The target is a bacterial DUF5659 domain-containing protein, possibly a single domain of it.

Target sequence: MRKDVTSLFETSSLPLAGAIICSGISLDSVVKNPDGKSVFIFDRSNNPGLDQVIQDFWKKSLRTEPNAFWEAIRFLKSRIYGG

Starting nanobody, numbered sequentially along its chain: QVQLVESGGGLVQAGGSLRLSCAASGNLSRIYRVGWYRQTPGSQRELVATIRVYKYSAAGNTNYVDSVKGRFTISGDNAKNTVYLQMSSLKPEDTAVYYCNLVQLRPGGSGADEYWGQGTQVTVSS

In silico complex, binder last:
């Protein structure tokens, strides 16, 4: 089975989404699943480094500045709860 | 903006089958998710099934409420801009108004919009 290429990446992982933001890639959208969990959406168009950040995160080789990461997490939480 | 039209509802005996259709029209860019919900009088709308579809994707990620797993199947036809709910082994407790729901991502990261159809009645007799 062959997957089609898409311009969007989605994740419900707060740490991954925060790491993407710390890497200079803006959040595209947040949508809420019917079960109440939020999904963070990022756009590959204009963000050619996105897949490399994701890969580095899974490999545990991505490094971020701690205050920037915490601020990214706080930002993501505010989009979930308050918009 | 997006318009949704449901069809395929009706009266069917327990054990029977129906296929619901949700035809979408309008600006169909950046569609994230389509789903079916149902509602009986005096209750809140209940999720039935969802399918994640991107504008270029042929494959979606589906989810079902436990009470319909194995009996209902959600699918899409991108060429017809239509999402289906195939309902099999219908039970009287499946009786409800069924609504189509569509989630569309806004440009520029500002969030998402939801659209709803008018609903189609499904009645399952004993």
């Amino acid at each position: 089975m062959r997957k089609d290429v898409t311009s969007l990446f989605e994740t419900s992982s707060l740490p991954l989404a925060g790491a993407i933001i710390c890497s200079g890639i803006s959040l595209d959208s947040v949508v809420k699943n019917p079960d109440g969990k939020s999904v963070f959406i990022f756009d590959r168009s204009n963000n050619p480094g996105l897949d490399q950040v994701i890969q580095d995160f899974w490999k545990k080789s991505l490094r971020t500045e701690p205050n920037a990461f915490w601020e990214a997490i706080r930002f993501l939480k505010s989009r979930i709860y308050g918009g | 903006q997006v318009q949704l039209v449901e069809s395929g509802g009706g009266l069917v005996q327990a054990g029977g089958s129906l296929r619901l259709s949700c035809a979408a029209s309008g600006n169909l860019s950046r569609i994230y998710r389509v789903g079916w919900y149902r509602q009986t009088p005096g209750s809140q709308r209940e999720l039935v099934a969802t399918i994640r579809v991107y504008k270029y994707s042929a494959a979606g990620n589906t989810n079902y409420v436990d009470s319909v797993k194995g009996r209902f199947t959600i699918s899409g036809d991108n060429a017809k801009n239509t999402v289906y709910l195939q309902m099999s082994s219908l039970k009287p407790e499946d009786t409800a108004v069924y609504y189509c729901n569509l989630v569309q991502l806004r440009p520029g990261g500002s969030g998402a919009d939801e659209y709803w159809g008018q609903g189609t009645q499904v009645t399952v007799s004993s």

Every structure and outcome here reflects how a prediction model sees the interface, and none was measured in a lab.

The first variant is Y32K/G109D. The nanobody's Tyr32, in CDR1, hydrogen-bonds to target Glu10 and packs against target Glu10, Val31 and Ile41. Gly109, in CDR3, makes backbone hydrogen bonds to target Asp28 and Arg79. The pair is computed to be strongly unfavorable, and the start remains the working design. No reliable pose emerges. Lysine may be a poor substitute for a ring among hydrophobic side chains, and the new aspartate may repel target Asp28.

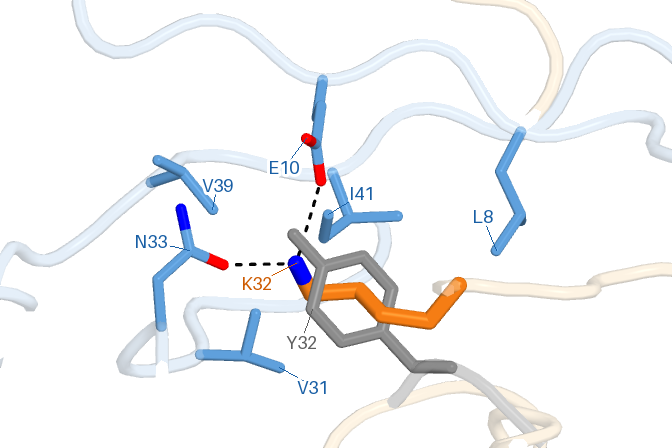
Y32K beside target Glu10, Val31 and Ile41, with the old side chain gray, the new one orange and target residues blue. These views use one predicted model apiece and draw its polar contacts as dashes; a bond that most other predictions lack is treated as absent in the text.

Y32F/R52F/Y54E changes Tyr32 and two CDR2 residues: Arg52, which forms a salt bridge with target Glu10, and Tyr54, which hydrogen-bonds to that glutamate and packs on it and target Leu8. This variant is predicted to bind far worse, and the model cannot place it with confidence. A likely reason is that Glu10 loses its polar partners and faces another negative charge instead.

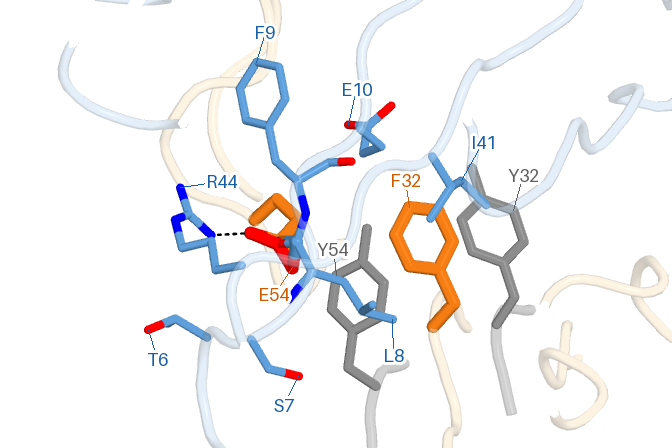
Y32F and Y54E with target Leu8, Glu10 and Ile41.

Y32D alone replaces the ring lying against target Glu10, Val31 and Ile41. It comes out far behind in the prediction, again without a dependable pose. Here the loss belongs to one position. Aspartate is probably too short and polar to cover the hydrophobic patch, and its charge is ill suited to a neighboring glutamate.

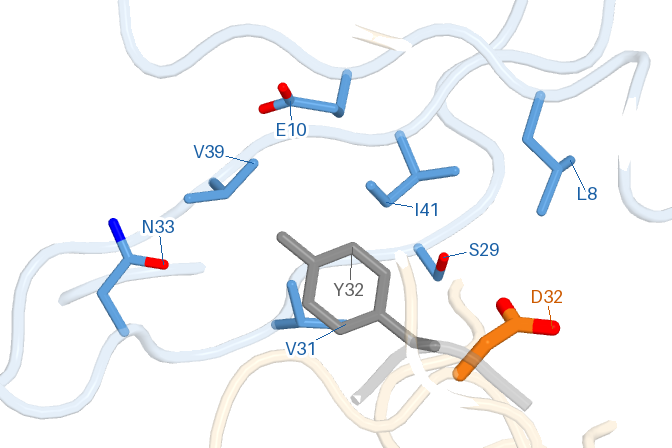
Y32D among target Leu8, Glu10, Val31 and Ile41.

In S57D/G111P, Ser57 of CDR2 has no lasting contact with the target, while Gly111 of CDR3 only grazes target Ser29 and Arg79. The variant is much more likely to bind, by the model, and becomes the working design. Asp57 forms a salt bridge with target Arg2. Pro111 merely brushes target Val30 and Arg79, but the nanobody's Ala112 gains a backbone hydrogen bond with Val30. Proline may steady the loop against this strand, though the two mutations are not separated.

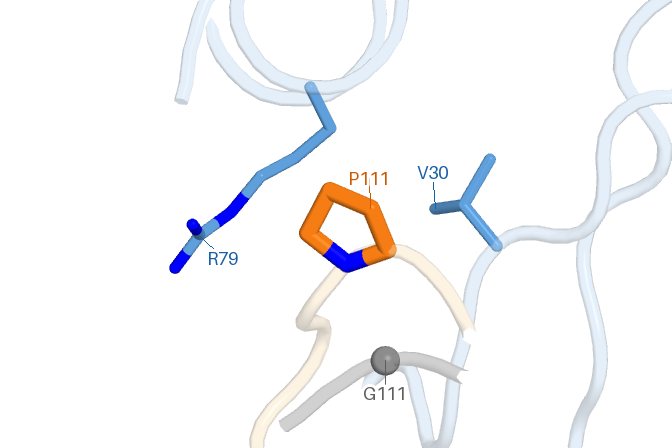
G111P near target Val30 and Arg79.

Y32F/D57A/G109V alters Tyr32 at its patch beside target Glu10, Asp57 at its bridge to target Arg2, and Gly109, whose backbone now bonds to target Leu27 and Asp28. It is computed to be highly unfavorable and is set aside. With no trustworthy pose, the cause is open: a hydroxyl and a salt bridge are removed, and branched valine may not adopt glycine's backbone shape.

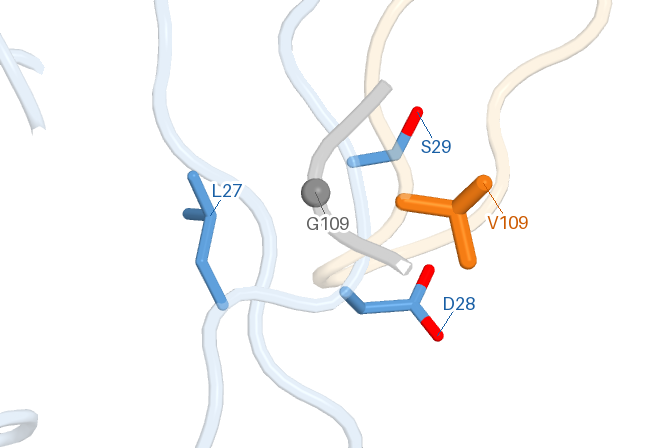
G109V, laid onto the earlier design's pose, with target Leu27, Asp28 and Ser29.

P107G changes a CDR3 proline that only skims target Asp28. The variant is predicted to bind better and takes over as the working design. Gly107 makes backbone hydrogen bonds to target Asp28 and Ser29, while the nanobody's Val103 and Leu105 gain packing on target Val31 and Leu8, respectively. Proline lacks a backbone NH and restricts the chain, so glycine probably lets the loop settle along the target strand.

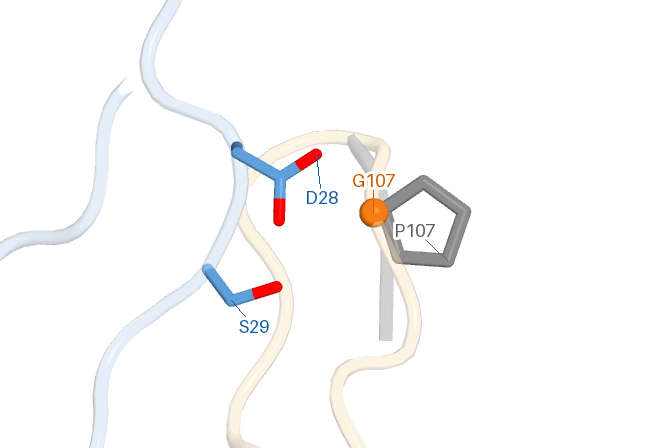
P107G alongside target Asp28 and Ser29.

V53M/K55V acts on CDR2, where Val53 packs on target Met1 and Lys55 lightly touches target Val5 and Glu10. The prediction is about level, so the working design stays. Met53 still packs on Met1 and adds a backbone hydrogen bond with target Asp4, while Val55 only grazes target Asp4, Val5 and Thr6. The added bond brings no evident net gain.

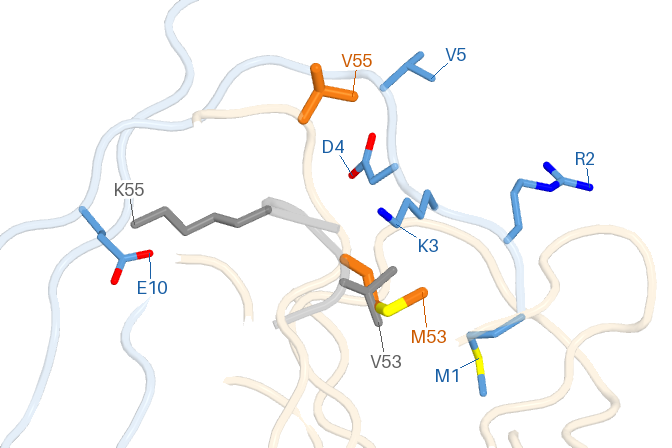
V53M and K55V near target Met1, Asp4, Val5 and Glu10.

V53M on its own tests the side chain resting on target Met1. It is computed to be roughly neutral and is not kept. Methionine preserves that packing, and the nanobody's Asn81 loses a hydrogen bond to the Met1 backbone. The target's N-terminus seems to accept either hydrophobic residue.

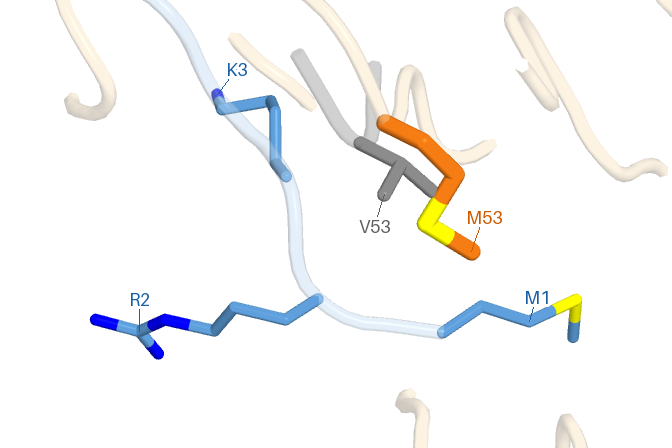
V53M with target Met1, Arg2 and Lys3.

Y56D replaces a CDR2 tyrosine that has no consistent target contact. Predicted binding is essentially unchanged, as is the working design. The aspartate finds no partner either, which probably explains why so different a side chain is tolerated.

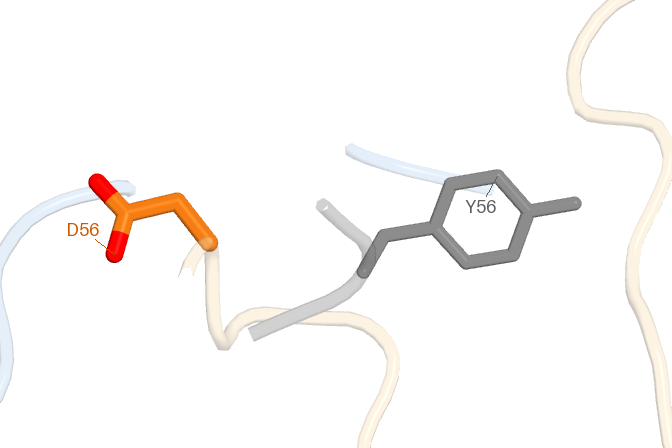
Y56D, with the old binder laid onto the new pose and no target residue close enough to draw.

V53M/Y56D/D57S combines the previous two mutations with a return to serine at position 57. Val53 packs on target Met1, and neither Tyr56 nor, by now, Asp57 holds a steady contact. The variant comes out about even and is not adopted. Met53 stays on Met1, Asp56 hydrogen-bonds to target Ser7, Ser57 has no regular partner, and the nanobody's Lys55 packs on target Val5. Asp57 thus appears dispensable at this stage.

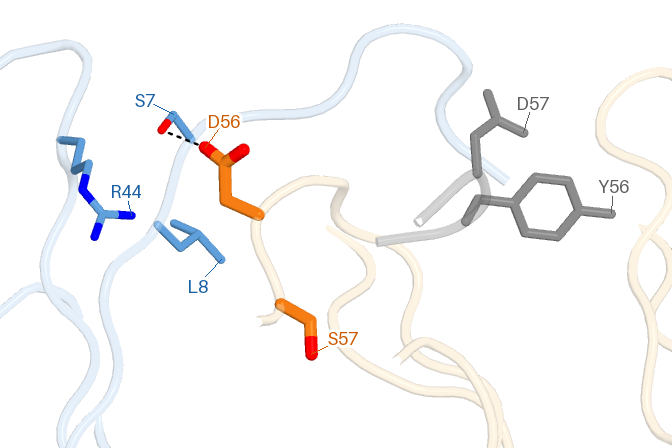
Y56D and D57S near target Ser7, Leu8 and Arg44, with the old binder laid onto the new pose.

I31V/V53M/D57S shortens CDR1's Ile31, which just reaches target Val5, and again changes Val53, on target Met1, and the unpartnered Asp57. It comes out ahead in the prediction and becomes the working design. The pose shifts: Val31 and Met53 have no steady contacts, Ser57 brushes target Arg2, Asp4 and Ser7, and the nanobody's Asn81 loses its bond to Met1. These contacts do not explain the gain, and I31V is never tested alone. The benefit may lie in the new seating, where the nanobody's Lys55 is closely engaged with the target.

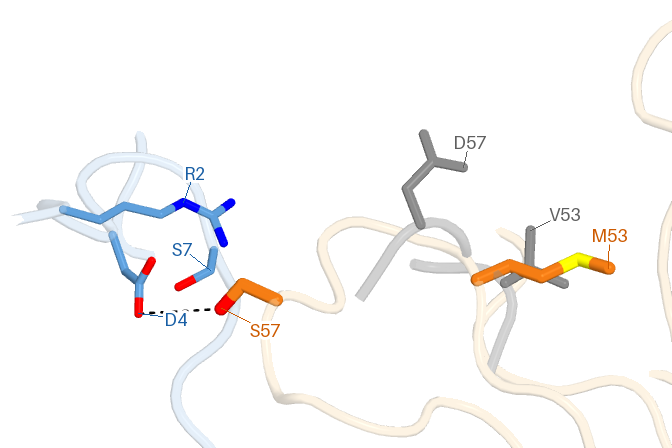
D57S and V53M with target Arg2, Asp4 and Ser7, the old binder laid onto the new pose.

R52H changes the arginine that forms a salt bridge with target Glu10. The variant is less likely to bind, by the model, and is dropped. His52 makes no stable contact, and the pose moves, bringing the nanobody's Asn78 against target Arg2. Histidine is shorter and mostly uncharged at neutral pH, so it probably cannot stand in as the glutamate's partner.

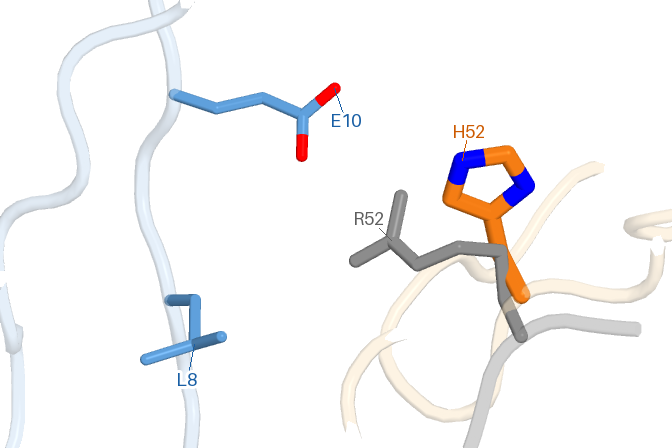
R52H with target Leu8 and Glu10.

Y32D/R33Y/S110K involves both CDR1 and CDR3. Tyr32 now packs on target Leu8 as well as its earlier partners. Arg33 hydrogen-bonds to the backbone of target Lys32 and packs on target Pro34, and Ser110 pairs through its backbone with target Val30. The variant is predicted to bind far worse, with no convincing pose. Y32D had a similar effect alone in the starting design, so little can be inferred about the other two mutations.

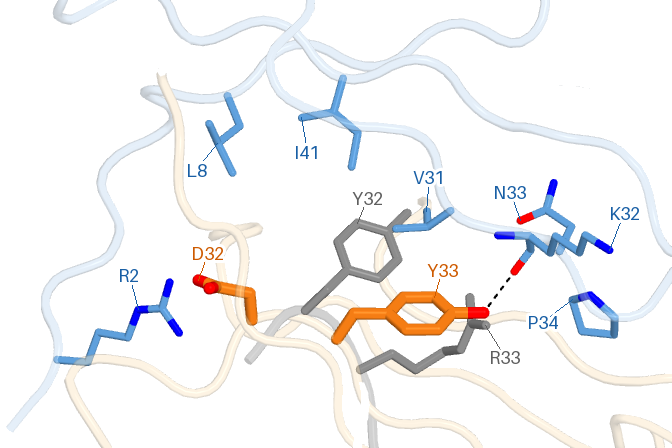
R33Y and Y32D with target Val31, Lys32, Pro34 and Ile41.

K55L replaces a lysine that now packs on target Ser7, Leu8 and Asp43, forms a salt bridge with Asp43, and hydrogen-bonds to target Ser45 and, through its backbone, to Leu8. The mutation is computed to be unfavorable and is not kept. Leu55 has no steady contact, and the pose shifts. The nanobody's Val31 reaches target Met1, and its Tyr54 meets target Val5 and Glu10, without making up the loss. A hydrocarbon side chain apparently cannot replace lysine's charged tip.

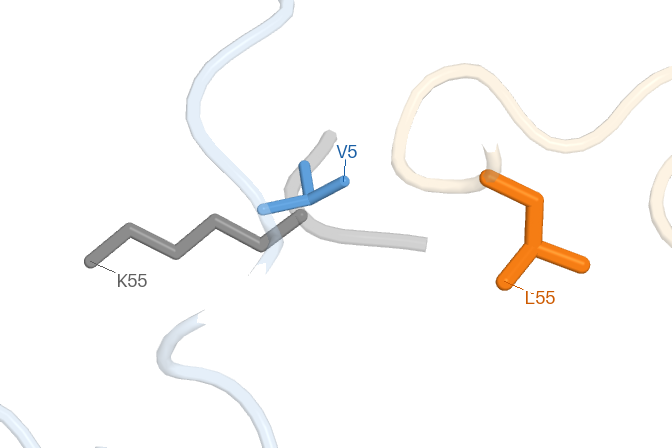
K55L near target Val5, with the old binder laid onto the new pose.

K55S puts a small polar residue in place of the same lysine, at target Asp43 and Ser45. It also comes out behind the working design in the prediction. Ser55 only brushes target Val5, suggesting that polarity without reach and charge is not enough. Valine was tolerated here earlier, alongside V53M, but Lys55 then had hardly any contact to lose.

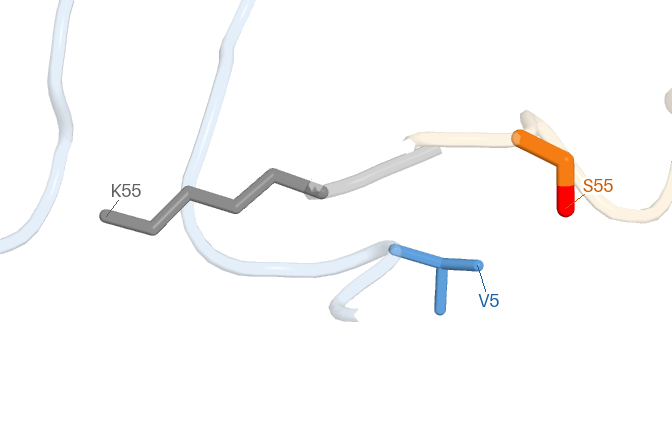
K55S near target Val5, with the old binder laid onto the new pose.

Y32F/R52D/K55R changes Tyr32 and Arg52, both partners of target Glu10, along with Lys55 at target Asp43. It is predicted to bind worse and is set aside. Phe32 keeps its packing on target Leu8, Val31 and Ile41 but loses Glu10, and Asp52 has no steady contact. In a shifted pose, Arg55 bridges to Glu10 instead of Asp43, joined there by the nanobody's Tyr54. The nanobody's Arg33 lets go of target Lys32 and Pro34, and its Arg106 of target Ser29. Supplying Glu10 from other positions seems to cost contacts elsewhere, though no single mutation can be blamed.

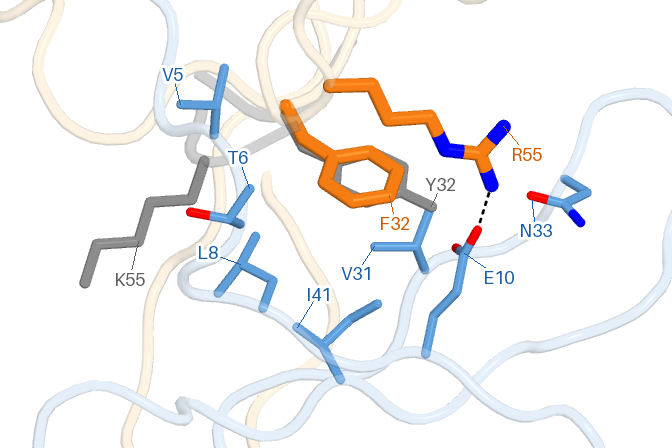
Y32F and K55R with target Leu8, Glu10, Val31 and Ile41.

R30H/K55Y/G109L alters CDR1's Arg30, which forms a salt bridge with target Asp28, Lys55 at target Asp43, and Gly109, backbone-paired with target Leu27 and Asp28. The variant is far less likely to bind, by the model, and yields no credible pose. Losing both salt bridges could account for this, as could crowding at position 109.

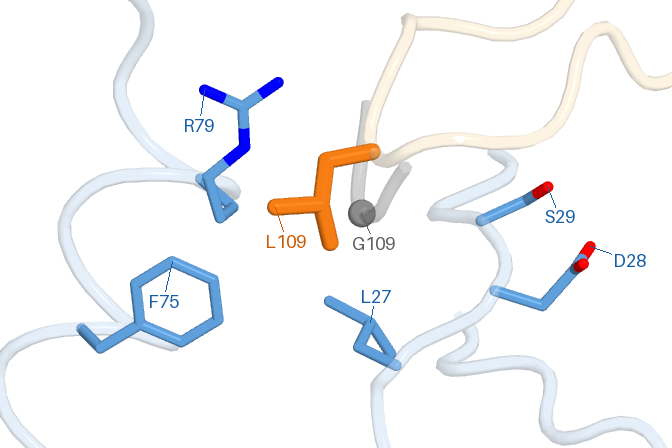
G109L with target Leu27, Asp28 and Arg79.

Y54R replaces a tyrosine whose contact in the working design is packing on target Leu8. It is computed to be unfavorable and is not adopted. Arg54 packs on target Glu10 and forms a salt bridge with it, while the nanobody's Val34 and Asn81 reach target Met1 and its Lys55 touches target Thr6. Glu10 already has Arg52, so another positive charge may be worth less than the ring on Leu8.

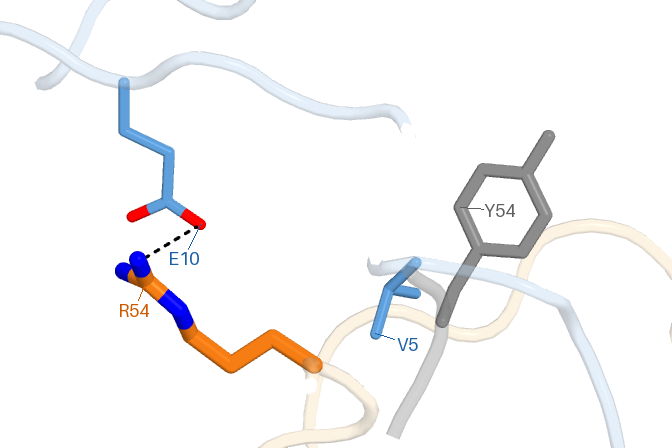
Y54R near target Val5 and Glu10, with the old binder laid onto the new pose.

The best design overall carries I31V/V53M/P107G/G111P, with position 57 back to serine. It is predicted to bind far better than the start, and its modelled interface is confident.

Final sequence: QVQLVESGGGLVQAGGSLRLSCAASGNLSRVYRVGWYRQTPGSQRELVATIRMYKYSAAGNTNYVDSVKGRFTISGDNAKNTVYLQMSSLKPEDTAVYYCNLVQLRGGGSPADEYWGQGTQVTVSS

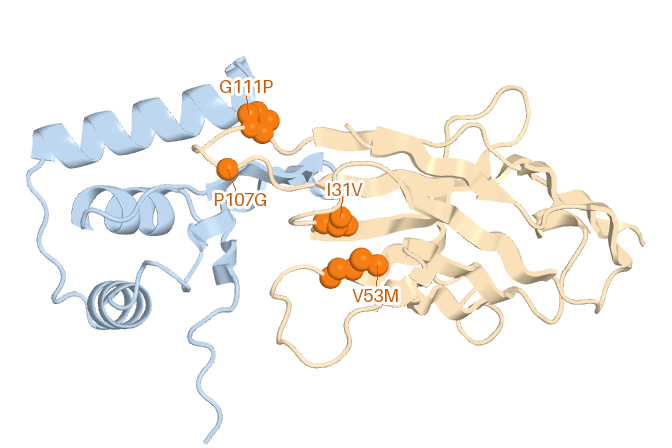
The whole final complex, with the target pale blue, the binder pale orange and side chains that differ from the start as orange spheres.

Against this target, the predictions favor hydrophobic cover on its strands, with positive charges placed at its acidic residues. The nanobody's Tyr32 is central, offering a ring to target Leu8, Val31 and Ile41 and a hydroxyl to target Glu10. Tyr54, Val103 and Leu105 extend that cover, while Arg33 and framework Leu47 rest on target Pro34. Long, positive side chains are favored at position 52, for target Glu10, and at 55, for target Asp43. Arg30 pairs similarly with target Asp28, though it is never changed alone.

The predictions also favor a CDR3 whose backbone can hydrogen-bond along target Leu27 to Val30, with glycine at 107. Gly109 and Pro111 fit this arrangement, although neither is tested in isolation. Positions 53, 56 and 57 look more forgiving. The changes to avoid are aspartate at 32, shorter or uncharged residues at 52 and at an engaged 55, proline at 107, and trading the ring at 54 for an extra positive charge.